Varying a minibinder against a bacterial RNA-binding protein

The surface this binder covered began with a proline-containing loop, crossed a hydrophobic helical face and ended on a helix rich in charged side chains. It belonged to an RNA-binding protein from the Bacteroidota/Chlorobiota group. Every structure and binding outcome here was computed, and none was measured in an experiment.

The target sequence: MSASHKPQPIGNVLGALFQDRGYRQKIDESRAVDAWPRVAVAGAVRATESAWMREGVLTVKLRSSAWRHTLHLQREQWRQKINEHLGREVVREIVFR

The starting minibinder, 94 residues long: SKKERIEKLALLLVALKQNGLITDDMEFNLLKKYSGLSDKEVREELKKARKDKGLFKKVIKMLKEIKKIQGKKDKNAKEVLEYMIRKVEEAEAQ

Structure prediction before any mutation:
């Protein structure tokens, strides 16, 4: 007689999901996208049309060419600021489009 | 009951997907895998969950309860659960 089975459908689902390395990568990518409006200055946030992660590259699409240029000049500093916010090296490259 | 577990799972998955925490494919596939429902029944359960007026509040409660159990022994689970809770709380406050 083994120990009783406890059906934990939600806990089992989340537990399996958390053990999936691909999922952790997706969560860290989501955290990186969410971090941009938290670390950027208000004007840059207002100019942001969208942002997404692909293969370690955070792309931030701006509707202002002036903001694109300004942010591009400081892209390495923004990359570091985001990763410091996240507590780990998630963003390998940031691109302002 | 099994029905209640399926309904709670659907609420969880819909809230996670709406907050960018899982994909459309994951939403469908996880419910199907853990419910045993047909494709049509999965779509119907997800549709019902999307219309639940207390969706985010119910999911926040579920996630906090799960964090108490799983987050104590697993730092990775704790970090992910904390992020999930924050995202859903922010969405609920909007």
């Amino acid at each position: 007689m083994s120990a009783s089975h406890k059906p934990q459908p939600i806990g089992n689902v989340l537990g399996a999901l958390f053990q999936d390395r691909g999922y952790r990568q997706k969560i860290d990518e989501s955290r990186a996208v969410d971090a941009w409006p938290r670390v950027a200055v208000a004007g840059a946030v207002r100019a942001t049309e969208s942002a997404w992660m692909r293969e370690g590259v955070l792309t931030v699409k701006l509707r202002s060419s002036a903001w694109r240029h300004t942010l591009h000049l400081q892209r390495e500093q923004w990359r570091q600021k985001i990763n410091e916010h996240l507590g780990r090296e998630v963003v390998r490259e940031i691109v302002f489009r | 009951s099994k029905k209640e577990r399926i309904e709670k799972l659907a609420l969880l998955l819909v809230a996670l997907k709406q907050n960018g925490l899982i994909t459309d494919d994951m939403e469908f596939n996880l419910l199907k895998k853990y419910s045993g429902l047909s494709d049509k029944e999965v779509r119907e359960e997800l549709k019902k969950a999307r219309k639940d007026k207390g969706l985010f509040k119910k999911v926040i409660k579920m996630l906090k309860e799960i964090k108490k159990i799983q987050g104590k022994k697993d730092k990775n689970a704790k970090e992910v659960l904390e992020y999930m809770i924050r995202k859903v709380e922010e969405a609920e406050a909007q």

At the start, the binder's Arg5 rested on the target's loop, while Leu9, Leu12 and Ile66 covered target Ile10, Val13 and Leu14. The binder's fifth helix gathered around target Phe18 and ran on beside the charged helix. We'll compare each mutant with the current lead, meaning the best design up to that point.

Against the starting design, L16K with V80F was predicted to give a far poorer binder. Leu16 had grazed target Leu14, and Val80 had nestled against target Phe18 and Ile27. The mutant could not be placed reliably on the target. A charge near the hydrophobic face or an oversized ring could have been responsible, and neither substitution was kept.

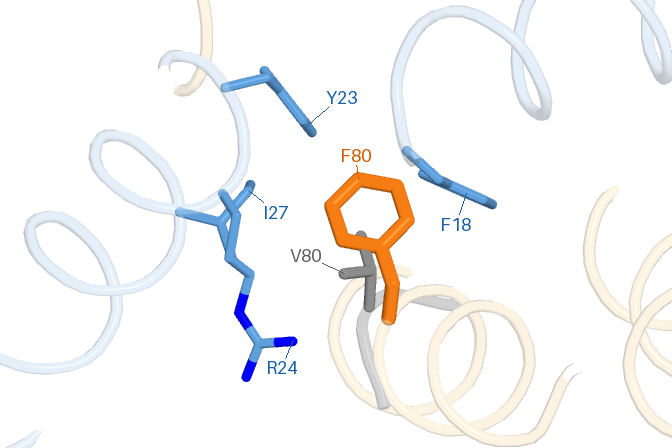
V80F overlaid on the earlier pose near target Phe18 and Ile27, with the old side chain gray, the new one orange and target residues blue. Here and below, any dashes link polar atoms that lie close in one sampled model; the text follows the consensus of the predictions, so the two can differ.

Looking at E79N with Y83L, both in the fifth helix, the computed verdict was unfavorable. Asn79 touched target Arg31 in place of a salt bridge to Arg24. Leu83 met target Ile27, giving up the tyrosine's hydrogen bond to Ser30, and binder Asn76 lost its bond to Arg24. Those polar losses plausibly outweighed the new packing.

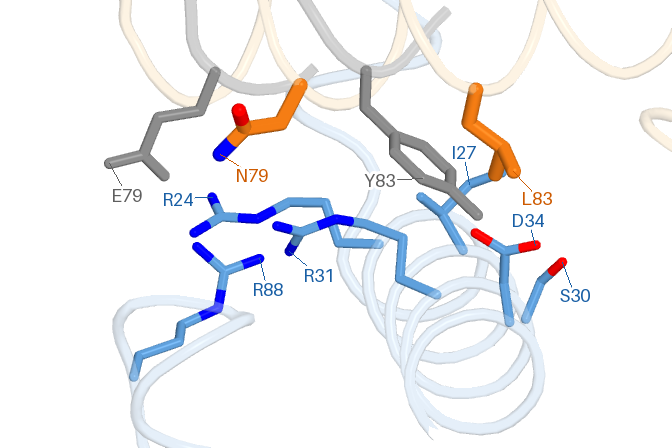
E79N and Y83L with target Arg24, Ile27, Ser30 and Arg31.

For the K87H mutant, binding was expected to be weaker than the current lead's. Lys87, further along that helix, had formed a salt bridge with target Asp34, which the shorter, mostly neutral histidine hardly reached. That probably mattered, though binder Asn76 also let go of target Arg24.

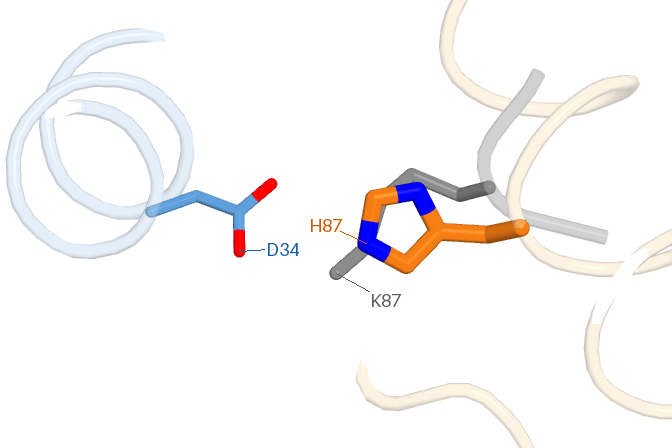
K87H beside target Asp34.

L81V was predicted to leave binding essentially unchanged. Both side chains leaned on target Phe18 from the fifth helix, so the smaller one apparently sufficed here. The starting design remained the lead.

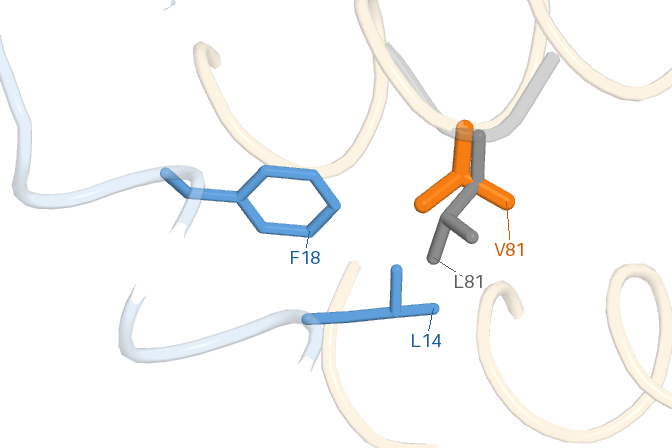
L81V with target Leu14 and Phe18.

On E90D, near the binder's C-terminus, the predicted verdict was favorable. Glu90 had made a salt bridge with target Arg38, whereas the shorter aspartate held no lasting contact with the target. The contacts did not explain the gain, but this mutant became the current lead.

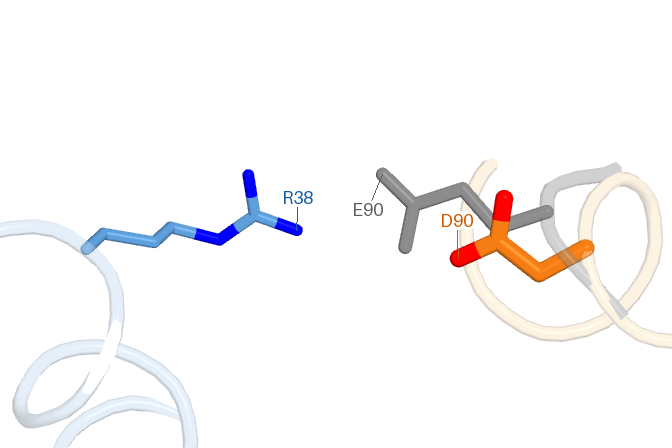
E90D beside target Arg38.

With R5L and Y83F, expected binding was on par with the current lead's. In the first helix, Leu5 settled onto target Pro7 and Pro9, which arginine had only brushed in this lead. Phe83 added packing on target Ile27 but lost hydrogen bonds to Ser30 and Asp34. Neither substitution was carried forward.

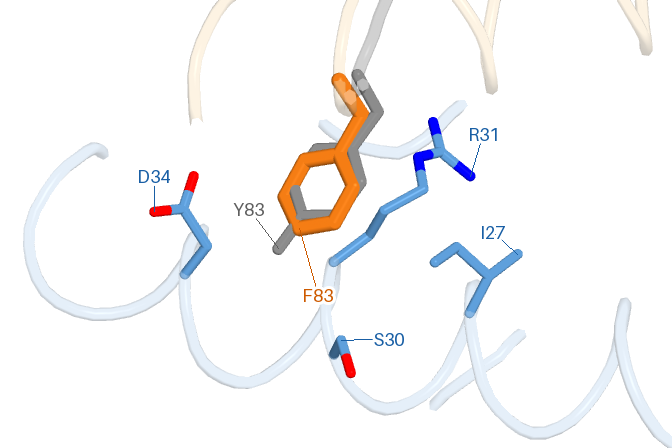
Y83F, from the R5L and Y83F pair, with target Ile27, Ser30, Arg31 and Asp34.

I6W with M62W was predicted to make the binder neither better nor poorer. These positions, in the first and fourth helices, had only skimmed the target. Trp6 now lay against target Pro9 and Trp62 against Ile10. There seemed to be room for large rings but no net reward, so the lead stood.

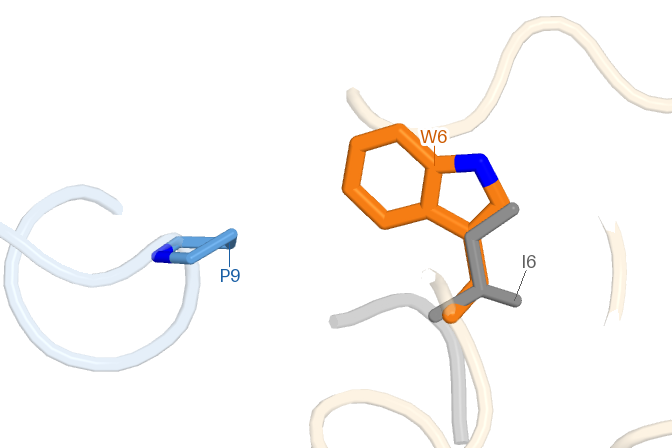
I6W near target Pro9, with the old binder overlaid on the new pose.

For L12W, in the first helix, the modelled verdict was unfavorable. Leucine had covered target Ile10 and Leu14, and tryptophan reached Val13 as well. Touching more residues did not help, perhaps because the rigid indole fitted this face less comfortably. Leucine stayed.

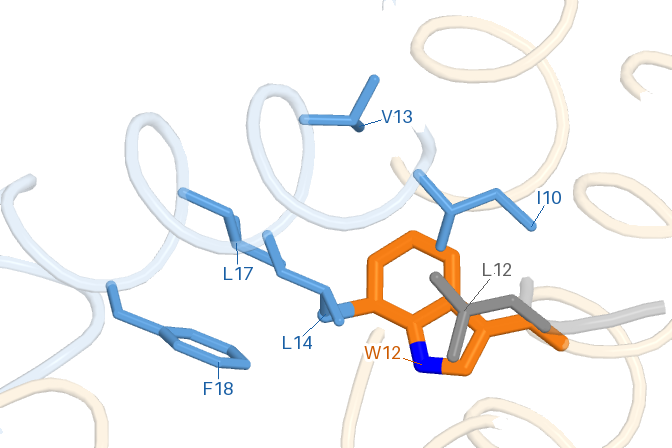
L12W with target Ile10, Val13 and Leu14.

With Y83F alone, binding was expected to match the current lead's. The ring still lay along target Ser30, Arg31 and Asp34, and gained Ile27, while the hydroxyl's hydrogen bonds disappeared. Those bonds were evidently dispensable, or repaid by packing. The lead retained tyrosine.

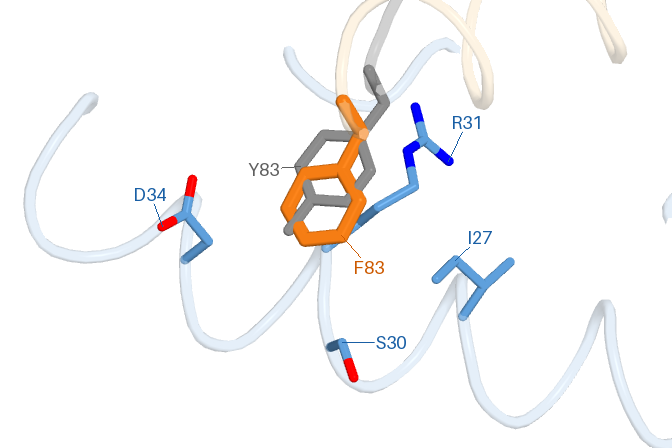
Y83F alone with target Ile27, Ser30, Arg31 and Asp34.

R5I together with I66E was predicted to yield a better binder. Ile5 sat against target Pro7 and Gln8, firming up arginine's glancing contact. In the fourth helix, Glu66 still covered target Ile10 and Leu14, presumably with its methylene groups, and binder Leu63 joined in on Leu14. We can't divide the credit, and both substitutions entered the lead.

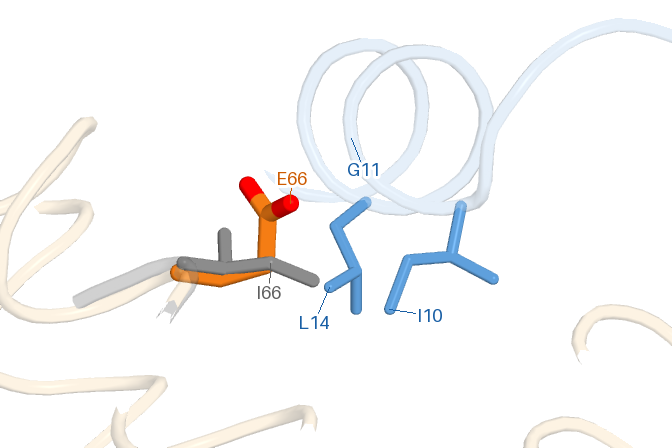
I66E with target Ile10, Gly11 and Leu14.

Turning to V80I with R86S, the computed verdict was favorable. Ile80 kept valine's partners, target Phe18 and Ile27, and binder Gln70 now reached Phe18 too. Arg86 had sat close to the target's positively charged Arg38, while serine stayed clear of the target. Fuller packing, relief of repulsion or both may have helped. This became the current lead.

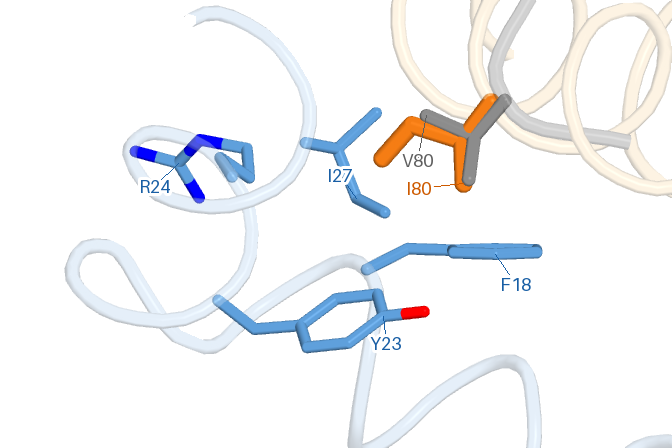
V80I with target Phe18, Tyr23, Arg24 and Ile27.

For E66S with L81V, expected binding was weaker than the current lead's. Val81 still met target Phe18, but Ser66 lost Ile10 and scarcely reached Leu14, from which binder Leu63 also withdrew. Since L81V had been neutral in an earlier background, the short serine was the likelier cause. The pair was dropped.

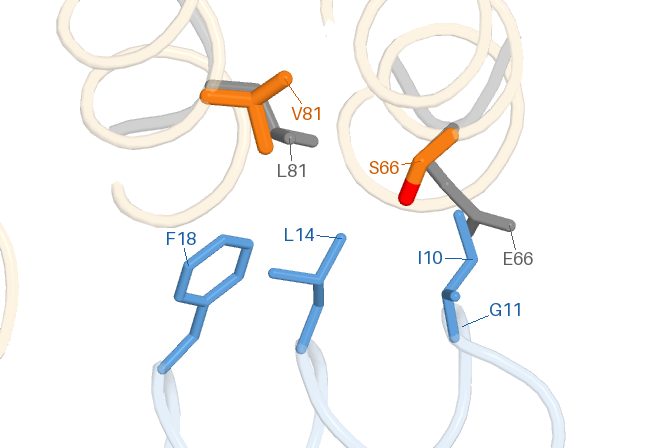
E66S and L81V with target Ile10, Leu14 and Phe18.

I80V with L81R was predicted to leave a poorer binder. Both positions still touched target Phe18, though binder Gln70 no longer did. Trimming one side chain and putting a charge beside that ring may each have hurt, despite a new salt bridge from binder Asp74 to target Arg24. The lead stayed as it was.

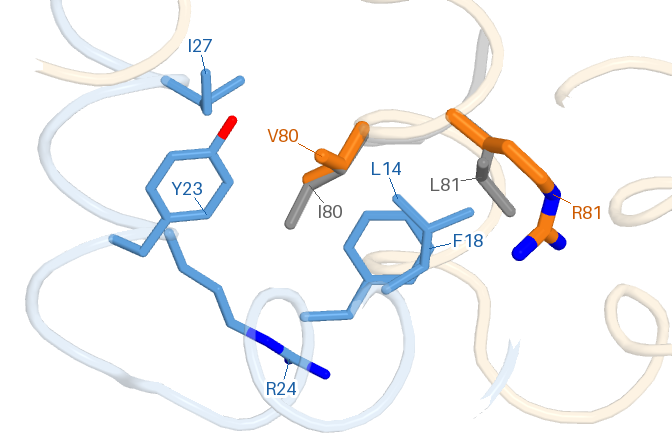
I80V and L81R with target Leu14, Phe18 and Ile27.

Looking at E79Y with K87R, the modelled verdict was neutral. Glu79 had paired with target Arg88 while lying near the negative Asp28. Tyrosine traded that salt bridge for packing and a hydrogen bond to Asp28, possibly an even exchange. Arg87 kept the bridge to target Asp34 and added a hydrogen bond to Ser30. Neither was adopted.

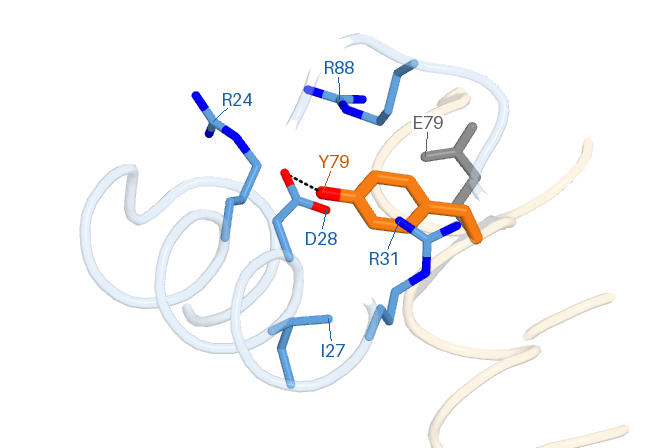
E79Y with target Asp28, Arg31 and Arg88.

For K87R by itself, predicted binding was level with the current lead's. The extra hydrogen bond to target Ser30 brought no evident benefit, suggesting that either long, positive side chain served Asp34 equally well. Lysine remained.

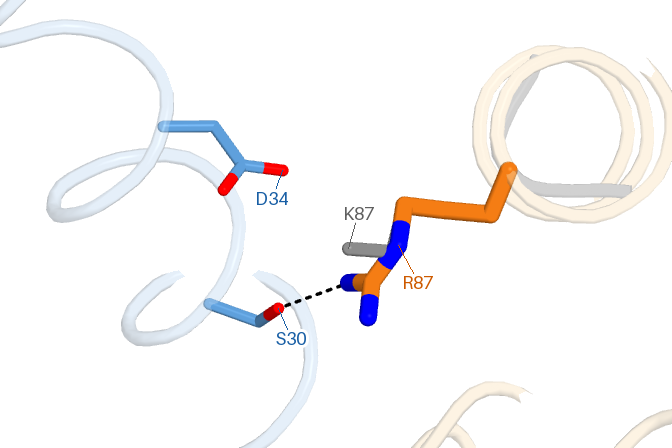
K87R with target Ser30 and Asp34.

Against the current lead, L9W with E66N was predicted to make a much poorer binder. Trp9 kept leucine's contacts with target Ile10 and Val13 and hydrogen-bonded to the backbone of Pro9, but binder Lys2, Ile5 and Ile6 all came off target Pro7. Asn66 meanwhile lost target Ile10. The bulky ring may have displaced the first helix, although either substitution could have contributed. Both were discarded.

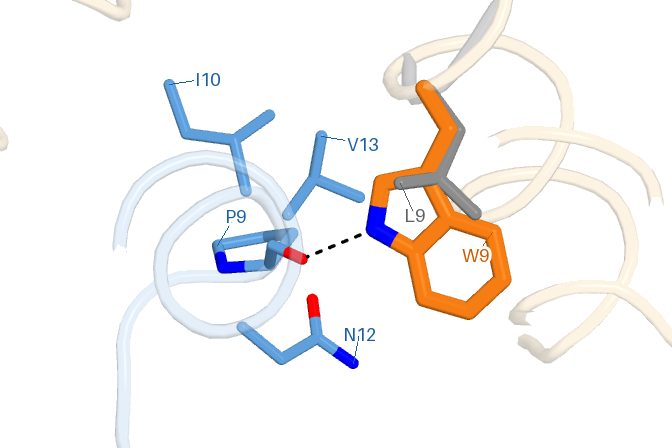
L9W near target Pro9, Ile10 and Val13, with the old binder overlaid on the new pose.

On K87Y, the computed verdict was unfavorable. Tyrosine offered target Asp34 a hydrogen bond where lysine had made a salt bridge. Taken with histidine and arginine, this suggested that the position needed its positive charge, and the lead kept it.

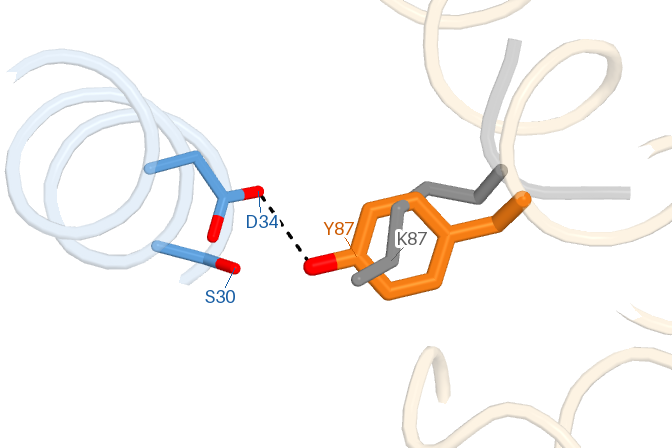
K87Y with target Ser30 and Asp34.

For L12D with L30V, binding was expected to fall below the current lead's. Asp12 held on to target Ile10 but lost Leu14, and binder Ile5 and Ile6 left target Pro7. In the second helix, Val30 rested more firmly on target Val13 than leucine had. A carboxylate on the hydrophobic face was the more plausible liability, and neither change was kept.

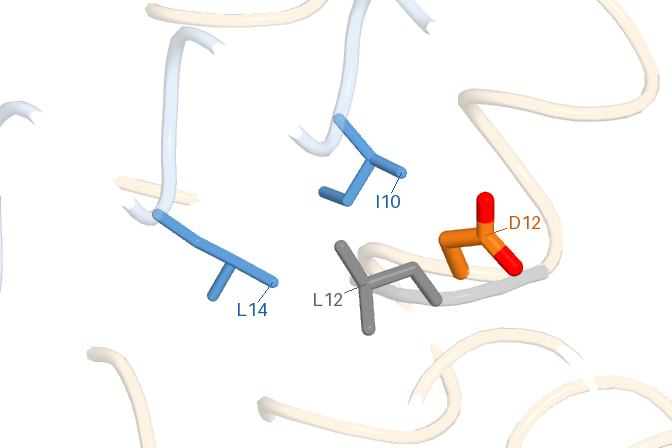
L12D with target Ile10 and Leu14.

Y34N with L37I was predicted to leave binding about the same. Asn34, in the second helix, lost target Asn12 but preserved the packing on Gln8 and Val13. It also kept the hydrogen bond to Gln8, which joined the two backbones and so presumably needed no tyrosine. Binder position 37, in a loop, made no persistent contact either way. The lead was unchanged.

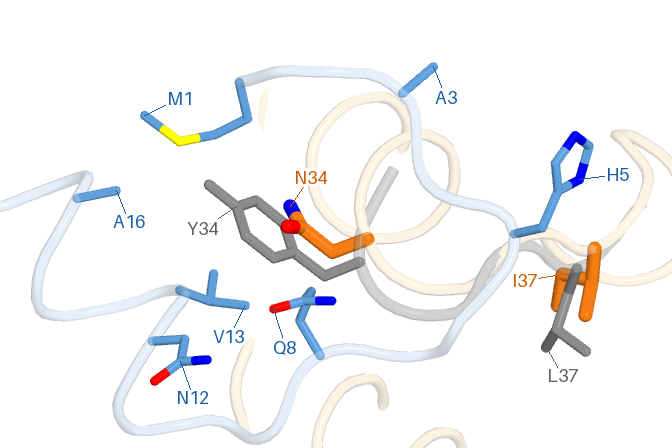
Y34N and L37I with target Gln8, Asn12 and Val13.

The best design overall therefore carried R5I, I66E, V80I, R86S and E90D. It was predicted to bind far better than the start, and its interface was modelled with confidence.

Its sequence: SKKEIIEKLALLLVALKQNGLITDDMEFNLLKKYSGLSDKEVREELKKARKDKGLFKKVIKMLKEEKKIQGKKDKNAKEILEYMISKVEDAEAQ

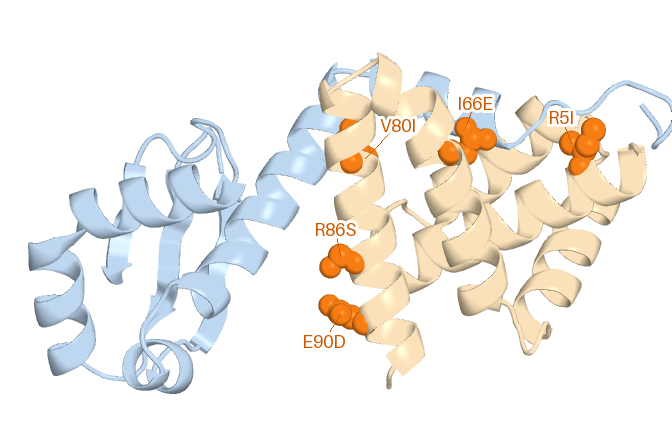
The final complex, with the target pale blue, the binder pale orange and side chains that differ from the start as orange spheres.

So what did this target want from a binder? Over target Ile10, Val13 and Leu14, the predictions favored leucines at binder positions 9 and 12, and a side chain at 66 that reached both Ile10 and Leu14, as glutamate did. Around target Phe18, they favored a nonpolar cluster of Ala77, Ile80, Leu81 and Met84. Along the target's loop, the preferred design placed Ile5 on Pro7 and made a backbone hydrogen bond from position 34 to Gln8.

On the charged helix, the predictions favored an aromatic ring at binder position 83, with or without its hydroxyl, and lysine or arginine at 87 for target Asp34. The best design had short side chains at 86 and 90 and left target Arg38 alone.

The clearest things to avoid were tryptophan at 12 and loss of the positive charge at 87. With less certainty, because the substitutions came in pairs, the predictions also disfavored large rings at 9 or 80, charges at 12, 16 or 81, and short polar residues at 66.